Fitting a minibinder to a PTS EIIA domain

How can a small helical protein cover a surface that mixes greasy side chains, exposed loop backbone and charged groups? Nonpolar atoms favor burial, while polar ones need partners to replace the water they lose. That is the problem posed by this site on a PTS EIIA type-2 domain-containing protein from candidate phyla bacteria. All structures and binding outcomes here come from computation, not measurement.

Target sequence, possibly one domain of the protein: MIENYLKGRFKNHLRSREKRQAVKELFETTDQPPPVLQRIYAREREFPTGIGCGVAIPRYLGKEVKEATLSLGLSRGGIEFGTLDRKPVKIIWLLIFPEHERKKYTEILVRLIRLANTEEFRSQVLNVASVEELVELIKDLDR

Starting binder, 63 residues: MKEVIKAAKELIEKGRVEALAYLVYVAAKTPEDKKALAKVVKEGAKKGKNAKELEKIVEMLEQ

Backbone model:
């Protein structure tokens, strides 16, 4: 399910070391309308999405989005998101959905949060060498 | 809503308060959903672990 979104939207090695630039780098894996990036930044200011254990899930749900996209970026050096556990973020999802797909958006987000709560996923995803390995890992752990 | 409630209980058990807050923020849309989630979070708060953080999430749901 989640794995179907990730061909062409997986950055195994994020170049950016800063929160806003990492989100922009992931946004550039999509064909989303350019103004959507500023909407993502606004949503992140409204409710920061660093959820602990090295994971963040920036997002946008809106009418100007025509096609849903999900991107994943990995930063093994970590990026500061200001989480309560003070761990740098190494695993960043970017979730961008059309408003009329709100039900699917919520479903995907719940799955991402649960996957992020899985210790095996957090440790093993940093060792994948390819999108094919990533897909197999997600299939194995996304229940 | 069943999958959201299941996820919330798992996050409460593991003390994943930031993840729970985000889940609630995104998924609690209707007064009925907010009430159902608030009940689950209140039960978690009674167990004492992370009680102050869980009460803040209850406040968010009851706004």
């Amino acid at each position: 399910m989640i794995e179907n979104y990730l061909k062409g939207r997986f950055k195994n090695h994020l170049r950016s070391r800063e929160k806003r630039q990492a989100v922009k780098e992931l946004f550039e894996t999509t064909d989303q309308p350019p103004p959507v990036l500023q909407r993502i930044y606004a949503r992140e200011r409204e409710f920061p999405t660093g959820i602990g254990c090295g994971v963040a899930i920036p997002r946008y749900l809106g009418k100007e989005v025509k096609e849903a996209t999900l991107s994943l970026g990995l930063s093994r050096g970590g990026i500061e998101f200001g989480t309560l556990d003070r761990k740098p973020v190494k695993i960043i999802w970017l979730l961008i959905f059309p408003e009329h797909e709100r039900k699917k958006y919520t479903e995907i987000l719940v799955r991402l949060i649960r996957l992020a709560n899985t210790e095996e996923f957090r440790s093993q995803v940093l060792n994948v060498a390819s999108v094919e390995e990533l897909v197999e890992l997600i299939k194995d752990l996304d229940r | 809503m069943k999958e959201v409630i299941k996820a919330a209980k798992e996050l409460i058990e593991k003390g994943r308060v930031e993840a729970l807050a985000y889940l609630v923020y995104v998924a609690a849309k209707t007064p009925e959903d907010k009430k159902a989630l608030a009940k689950v979070v209140k039960e978690g708060a009674k167990k004492g672990k992370n009680a102050k953080e869980l009460e803040k999430i209850v406040e968010m749901l009851e706004q």

The binder faces the site with its first two helices and adjoining loops. Mutations are always in the binder, and each variant is built on and compared with the reference, the best design so far.

What does Glu18Lys/Tyr22Ile do in the second helix?

Prediction: The modelled interaction gets much weaker. Glu18 lies against target Thr83 and Leu84 and hydrogen-bonds to the Leu84 backbone, whereas lysine turns to the backbone of target Pro48. Isoleucine keeps part of Tyr22's packing but loses target Ile57, Leu109 and Ile113, along with a hydrogen bond to the Ile57 backbone. Either loss could be responsible.

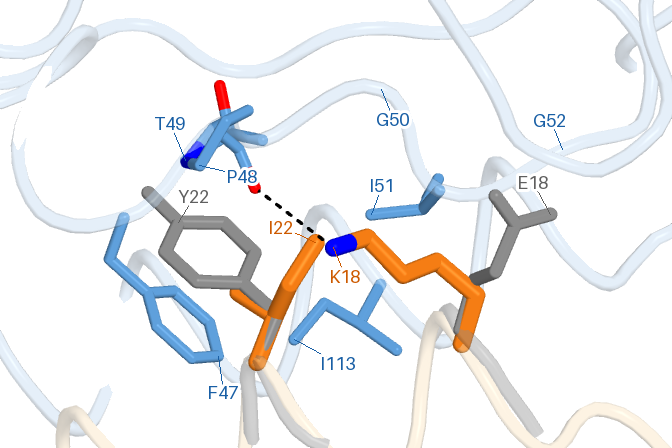
Glu18Lys/Tyr22Ile near target Phe47, Pro48, Ile51 and Ile113, with old side chains gray, new ones orange and target residues blue. Here and below, any dashes link polar atoms that lie close in one sampled model; the text counts only contacts that most of the models share.

How does Ala21Met, in the same helix, fare?

Prediction: It is expected to be tolerated, with no gain. Alanine only grazes target Phe47, and the longer methionine does no more.

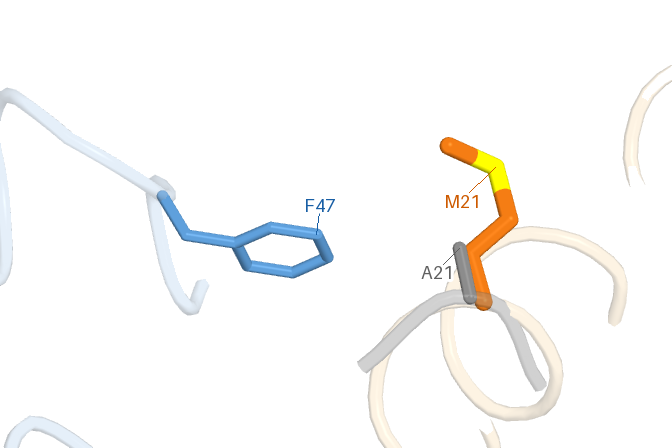
Ala21Met beside target Phe47.

What follows from Glu3Ser in the first helix?

Prediction: Modelled binding stays about the same. A salt bridge to target Arg114 gives way to a faint touch on target Val110. The charge pair seems dispensable, perhaps because water competes for it.

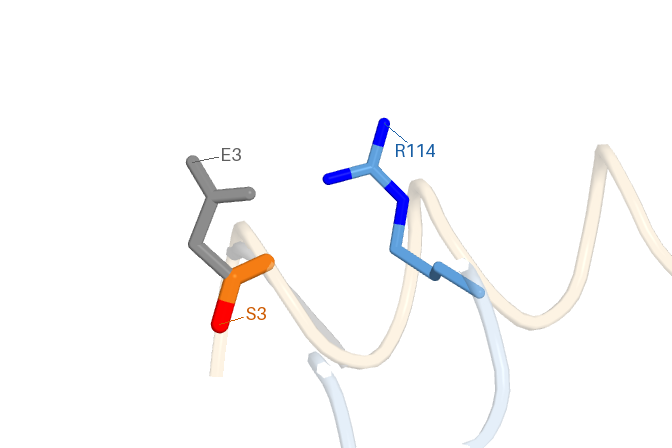
Glu3Ser and target Arg114.

What about Ala21Leu?

Prediction: The modelled interaction is essentially unchanged. Leucine does pack against target Phe47, and binder Lys29 gains a hydrogen bond to target Thr106, but binder Tyr25 loses its bond to target Glu46. These shifts may cancel, or each may matter little.

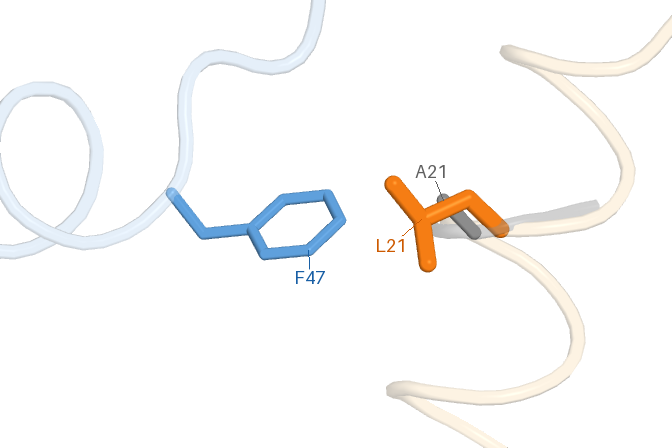
Ala21Leu beside target Phe47.

What is the effect of Ala27Val, late in the second helix?

Prediction: It is predicted to strengthen binding. Alanine scarcely reaches target Thr106, while valine rests against it, and neighboring binder Val26 picks up target Tyr105. The added methyl groups probably fill a small gap. This variant becomes the reference.

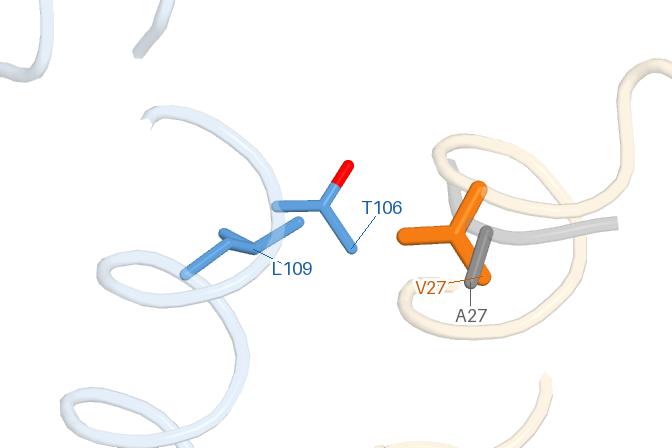
Ala27Val near target Thr106 and Leu109.

How does the interface respond to Tyr22Arg?

Prediction: The mutation is predicted to be severely damaging. Arginine still meets target Phe47 and Ile51 and bonds to the Pro48 backbone, but abandons Thr49, Ile57, Arg59, Leu109 and Ile113. Binder Ala19 also loses target Ile51, and binder Tyr25 loses target Glu46. A flexible, charged chain seems a poor substitute for a ring that spans this largely nonpolar patch and bonds to backbone.

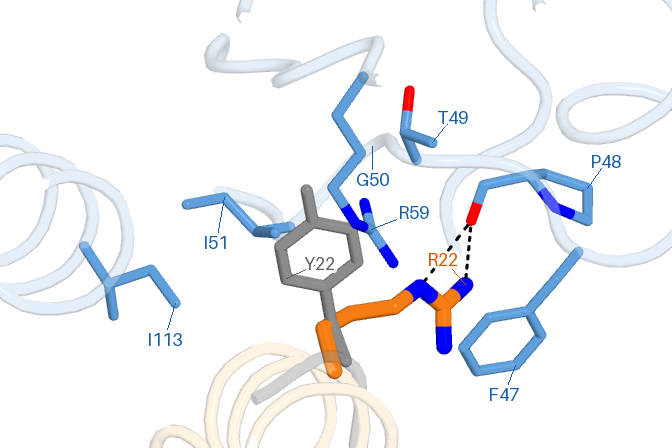
Tyr22Arg among target Phe47, Pro48, Ile51, Arg59 and Ile113.

What happens with Ala19Trp in the second helix?

Prediction: The modelled interaction gets weaker. Alanine touches just target Ile51, and tryptophan adds Val55, Ile57, Ile113, Ala116 and Asn117. However, binder Glu18 loses its packing on target Thr83 and its bond to the Leu84 backbone. The large ring may pry its neighbor away, so more contact need not mean a better fit.

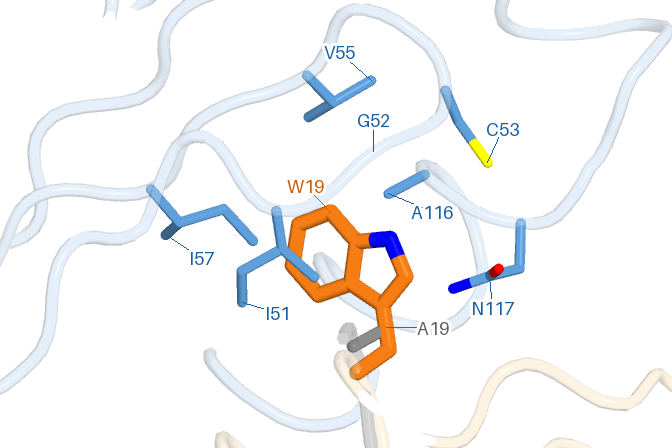
Ala19Trp near target Ile51, Val55, Ile57, Ala116 and Asn117.

How does Leu11Tyr/Ala19Leu, with a mutation in each helix, compare?

Prediction: It is predicted to weaken binding greatly, and the binder cannot be placed reliably. In the reference, Leu11 sits against target Ile113 and Asn117, and Ala19 against target Ile51. Crowding is plausible, but the new contacts are unknown and neither mutation can be singled out.

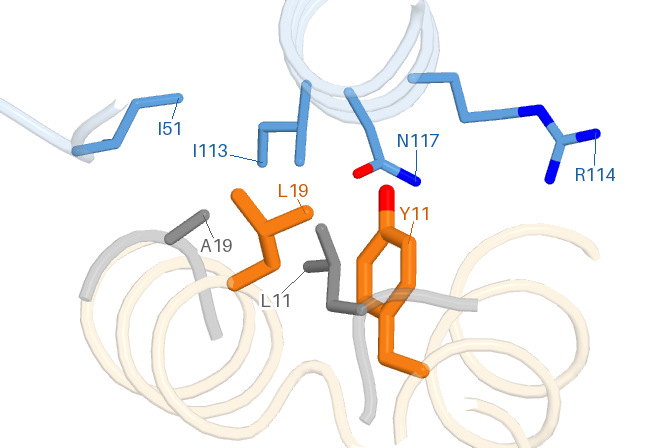
Leu11Tyr/Ala19Leu in an uncertain placement near target Ile51, Ile113 and Asn117.

What does Lys29Tyr do in the loop after the second helix?

Prediction: The change is expected to be neutral. Lysine lies against target Arg102, putting positive charges close together. Tyrosine keeps the contact without the charge, which suggests that the repulsion costs little.

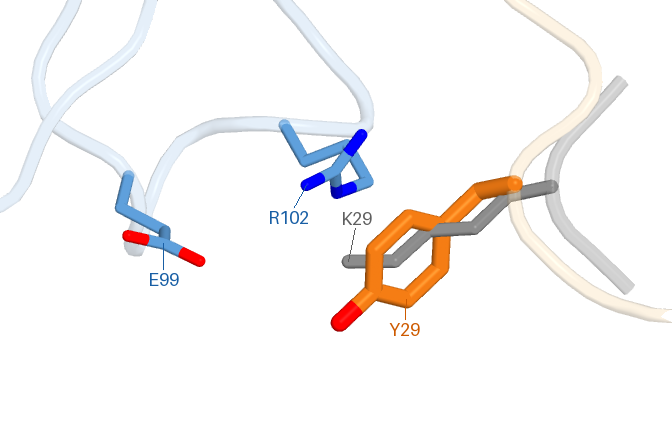
Lys29Tyr near target Glu99 and Arg102.

What comes of Glu10Gly/Ala19Val?

Prediction: Modelled binding becomes far weaker, with no trustworthy arrangement of the complex. Glycine removes Glu10's salt bridge to target Arg114 and may loosen the first helix, while branched valine may fit poorly where Ala19 meets target Ile51. Both explanations remain conjecture.

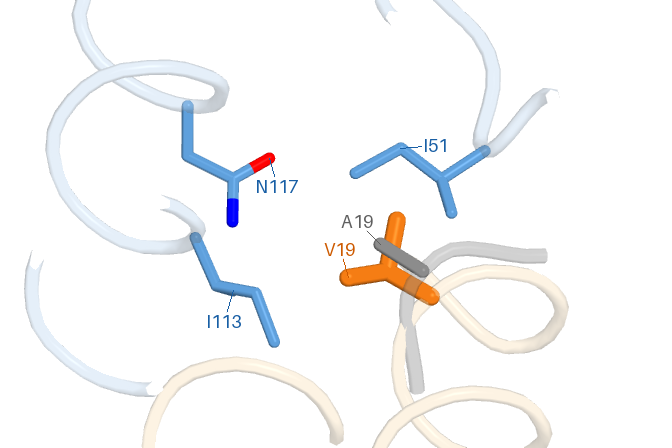
The Ala19Val mutation of this pair, tentatively placed near target Ile51, Ile113 and Asn117.

And Lys29Ile?

Prediction: It too is predicted to be tolerated, without benefit. Isoleucine packs against target Arg102 as lysine does. Charged, aromatic and aliphatic side chains all seem to serve here.

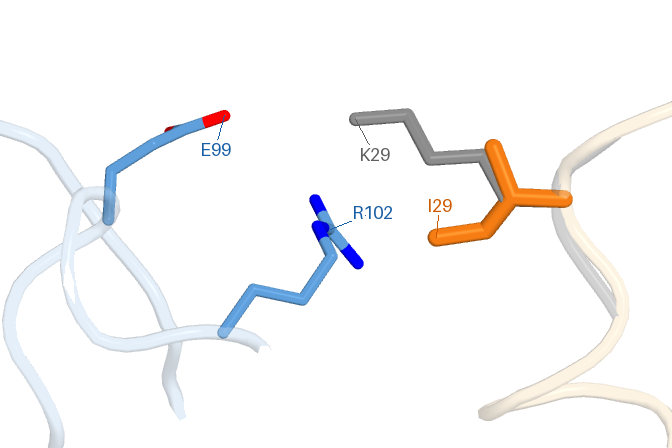
Lys29Ile near target Glu99 and Arg102.

What is the result of Arg16Asn/Tyr22Asn?

Prediction: The modelled interaction weakens sharply. Arg16, in the loop between the helices, packs on target Cys53 and hydrogen-bonds to Asn117; asparagine only brushes them. Asn22 bonds to target Arg59 but loses Thr49, Ile57, Leu109 and Ile113. New contacts from binder Lys14 to target Asn117 and binder Val26 to target Arg59 apparently cannot compensate. Losing the tyrosine could be enough, as Tyr22Arg suggests, so the importance of Arg16 stays open.

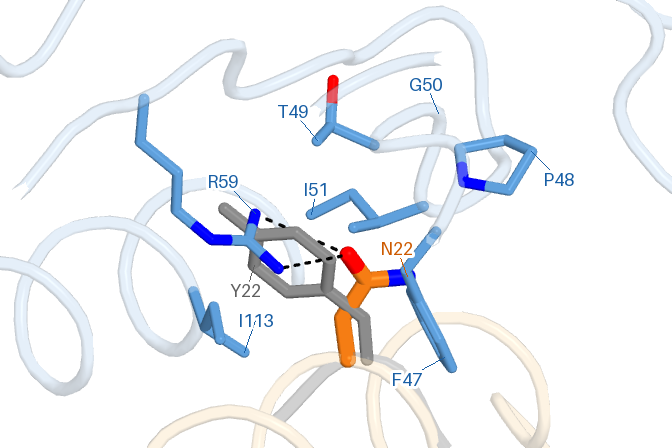
The Tyr22Asn mutation of this pair among target Phe47, Ile51, Arg59 and Ile113.

How does Glu10His/Leu11Tyr fare in the first helix?

Prediction: The pair is predicted to be highly damaging, and the model settles on no reliable binding position. It removes the acid that pairs with target Arg114 and enlarges the side chain against target Ile113 and Asn117. Both variants containing Leu11Tyr behave this way, which casts suspicion on it without isolating it.

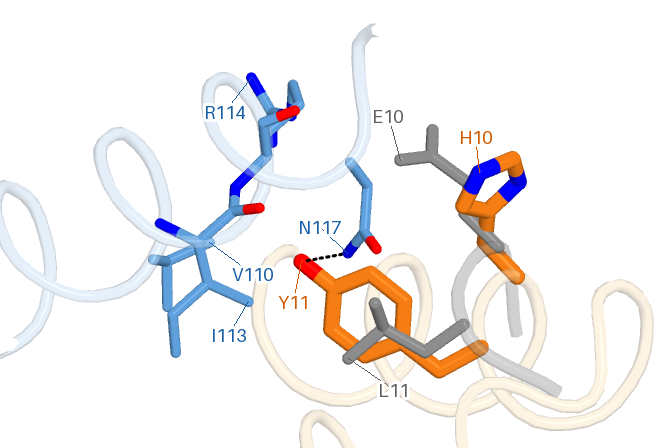
Glu10His/Leu11Tyr in an uncertain placement near target Ile113, Arg114 and Asn117.

What does Val27Phe do?

Prediction: It is predicted to weaken binding. The ring extends beyond target Thr106 to Leu109 and Val110, while binder Val26 trades target Tyr105 for Arg59. With valine ahead of both alanine and phenylalanine, the space appears to suit a modest side chain.

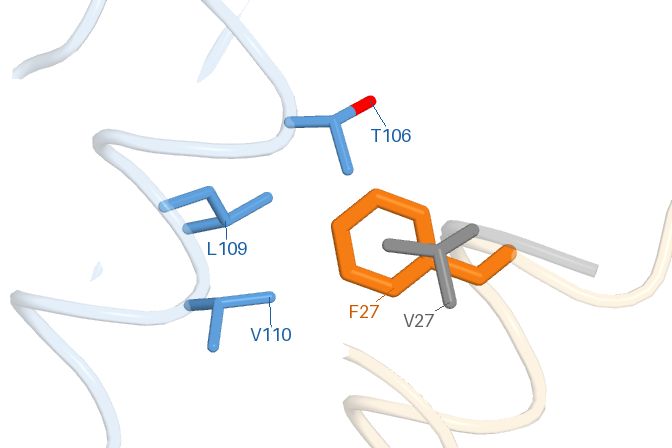
Val27Phe near target Thr106, Leu109 and Val110.

What follows from Tyr25Leu in the second helix?

Prediction: The modelled interaction gets weaker. Leucine keeps target Phe47 but loses tyrosine's packing and hydrogen bond with target Glu46. Ala21Leu loses that bond at no overall cost, so the ring's broad surface may matter as well as its hydroxyl.

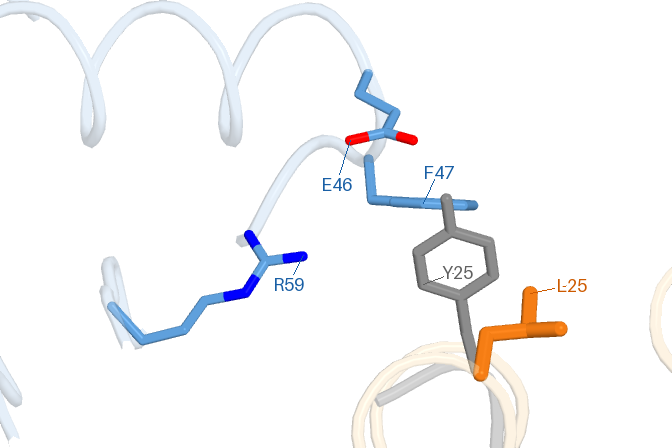
Tyr25Leu near target Glu46, Phe47 and Arg59.

What is the effect of Ala7Leu/Glu10Asp in the first helix?

Prediction: The pair is predicted to be advantageous. Leucine packs against target Arg114, which alanine only skims, and the shorter acid exchanges the Arg114 salt bridge for a hydrogen bond to target Asn117. Binder Leu23 gains target Val110 and binder Val26 gains target Thr106, while binder Leu11 leaves target Ile113 and binder Tyr22 leaves target Arg59. Binder Lys6 also moves away from the like charge of Arg114. The helices seem to settle differently, and the credit cannot be divided. Both mutations enter the reference.

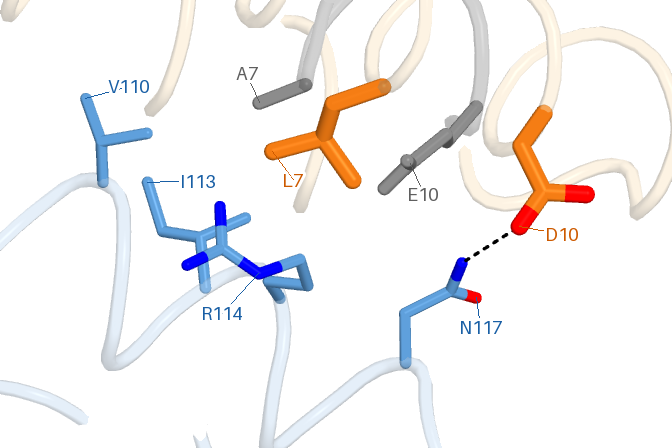
Ala7Leu/Glu10Asp near target Val110, Arg114 and Asn117.

How does Asp10Glu/Glu18Gln compare?

Prediction: Modelled binding gets weaker. Glu10 loses the hydrogen bond to target Asn117 and does not regain the salt bridge. Gln18 keeps its contacts with target Ile51, Thr83 and Leu84, adds a bond to the Gly50 backbone and removes the like charge near Asp85. The contacts point toward position 10, but the mutations are not tested apart.

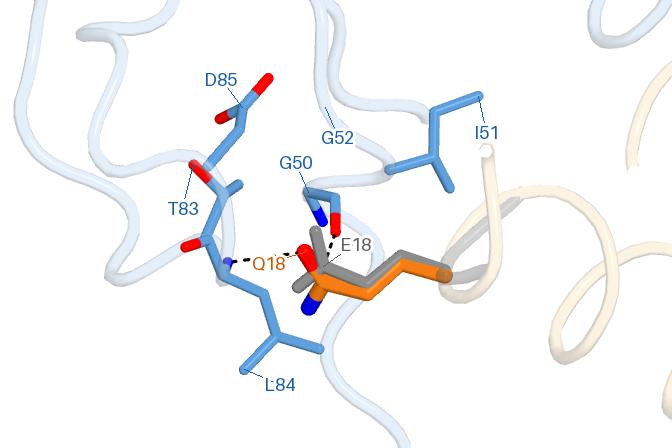
The Glu18Gln mutation of this pair near target Gly50, Ile51, Thr83, Leu84 and Asp85.

The best design overall carries Ala7Leu/Glu10Asp/Ala27Val. It is predicted to bind far more strongly than the starting binder, and its interface is modelled with confidence.

Final binder: MKEVIKLAKDLIEKGRVEALAYLVYVVAKTPEDKKALAKVVKEGAKKGKNAKELEKIVEMLEQ

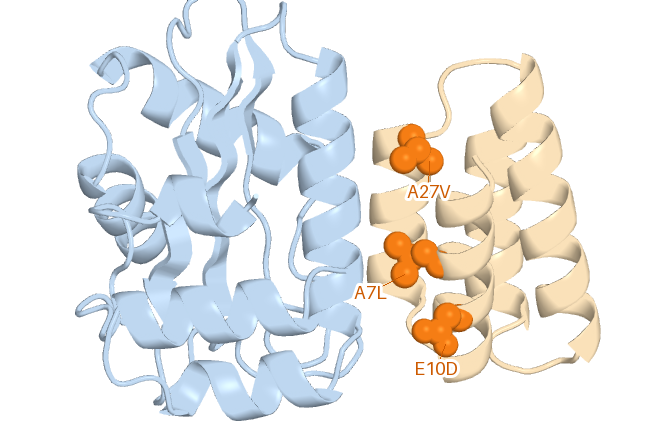
The final complex, with the target pale blue, the binder pale orange and side chains that differ from the start as orange spheres.

What, then, does this target want? The predictions favor tyrosine at binder position 22, spanning target Phe47, Thr49, Ile51, Ile57, Leu109 and Ile113 and bonding to the Ile57 backbone. Binder Leu23 and Val26 extend that nonpolar face, and tyrosine is preferred to leucine at 25, beside target Phe47. Position 19 does best as alanine and 27 as valine, although Val27's own contact with target Thr106 is not evident in the final model.

On the first helix, the predictions favor Leu7 against target Arg114 together with Asp10 bonded to target Asn117. Binder Leu11, Arg16 and Glu18, which meet target Asn117, Cys53 and the Leu84 backbone respectively, are sensible to keep, though none is tested alone. Positions 3, 21 and 29 accept the substitutions tried without gain. The changes to avoid are replacing either interface tyrosine, putting large rings at 19 or 27 and, less certainly, enlarging position 11.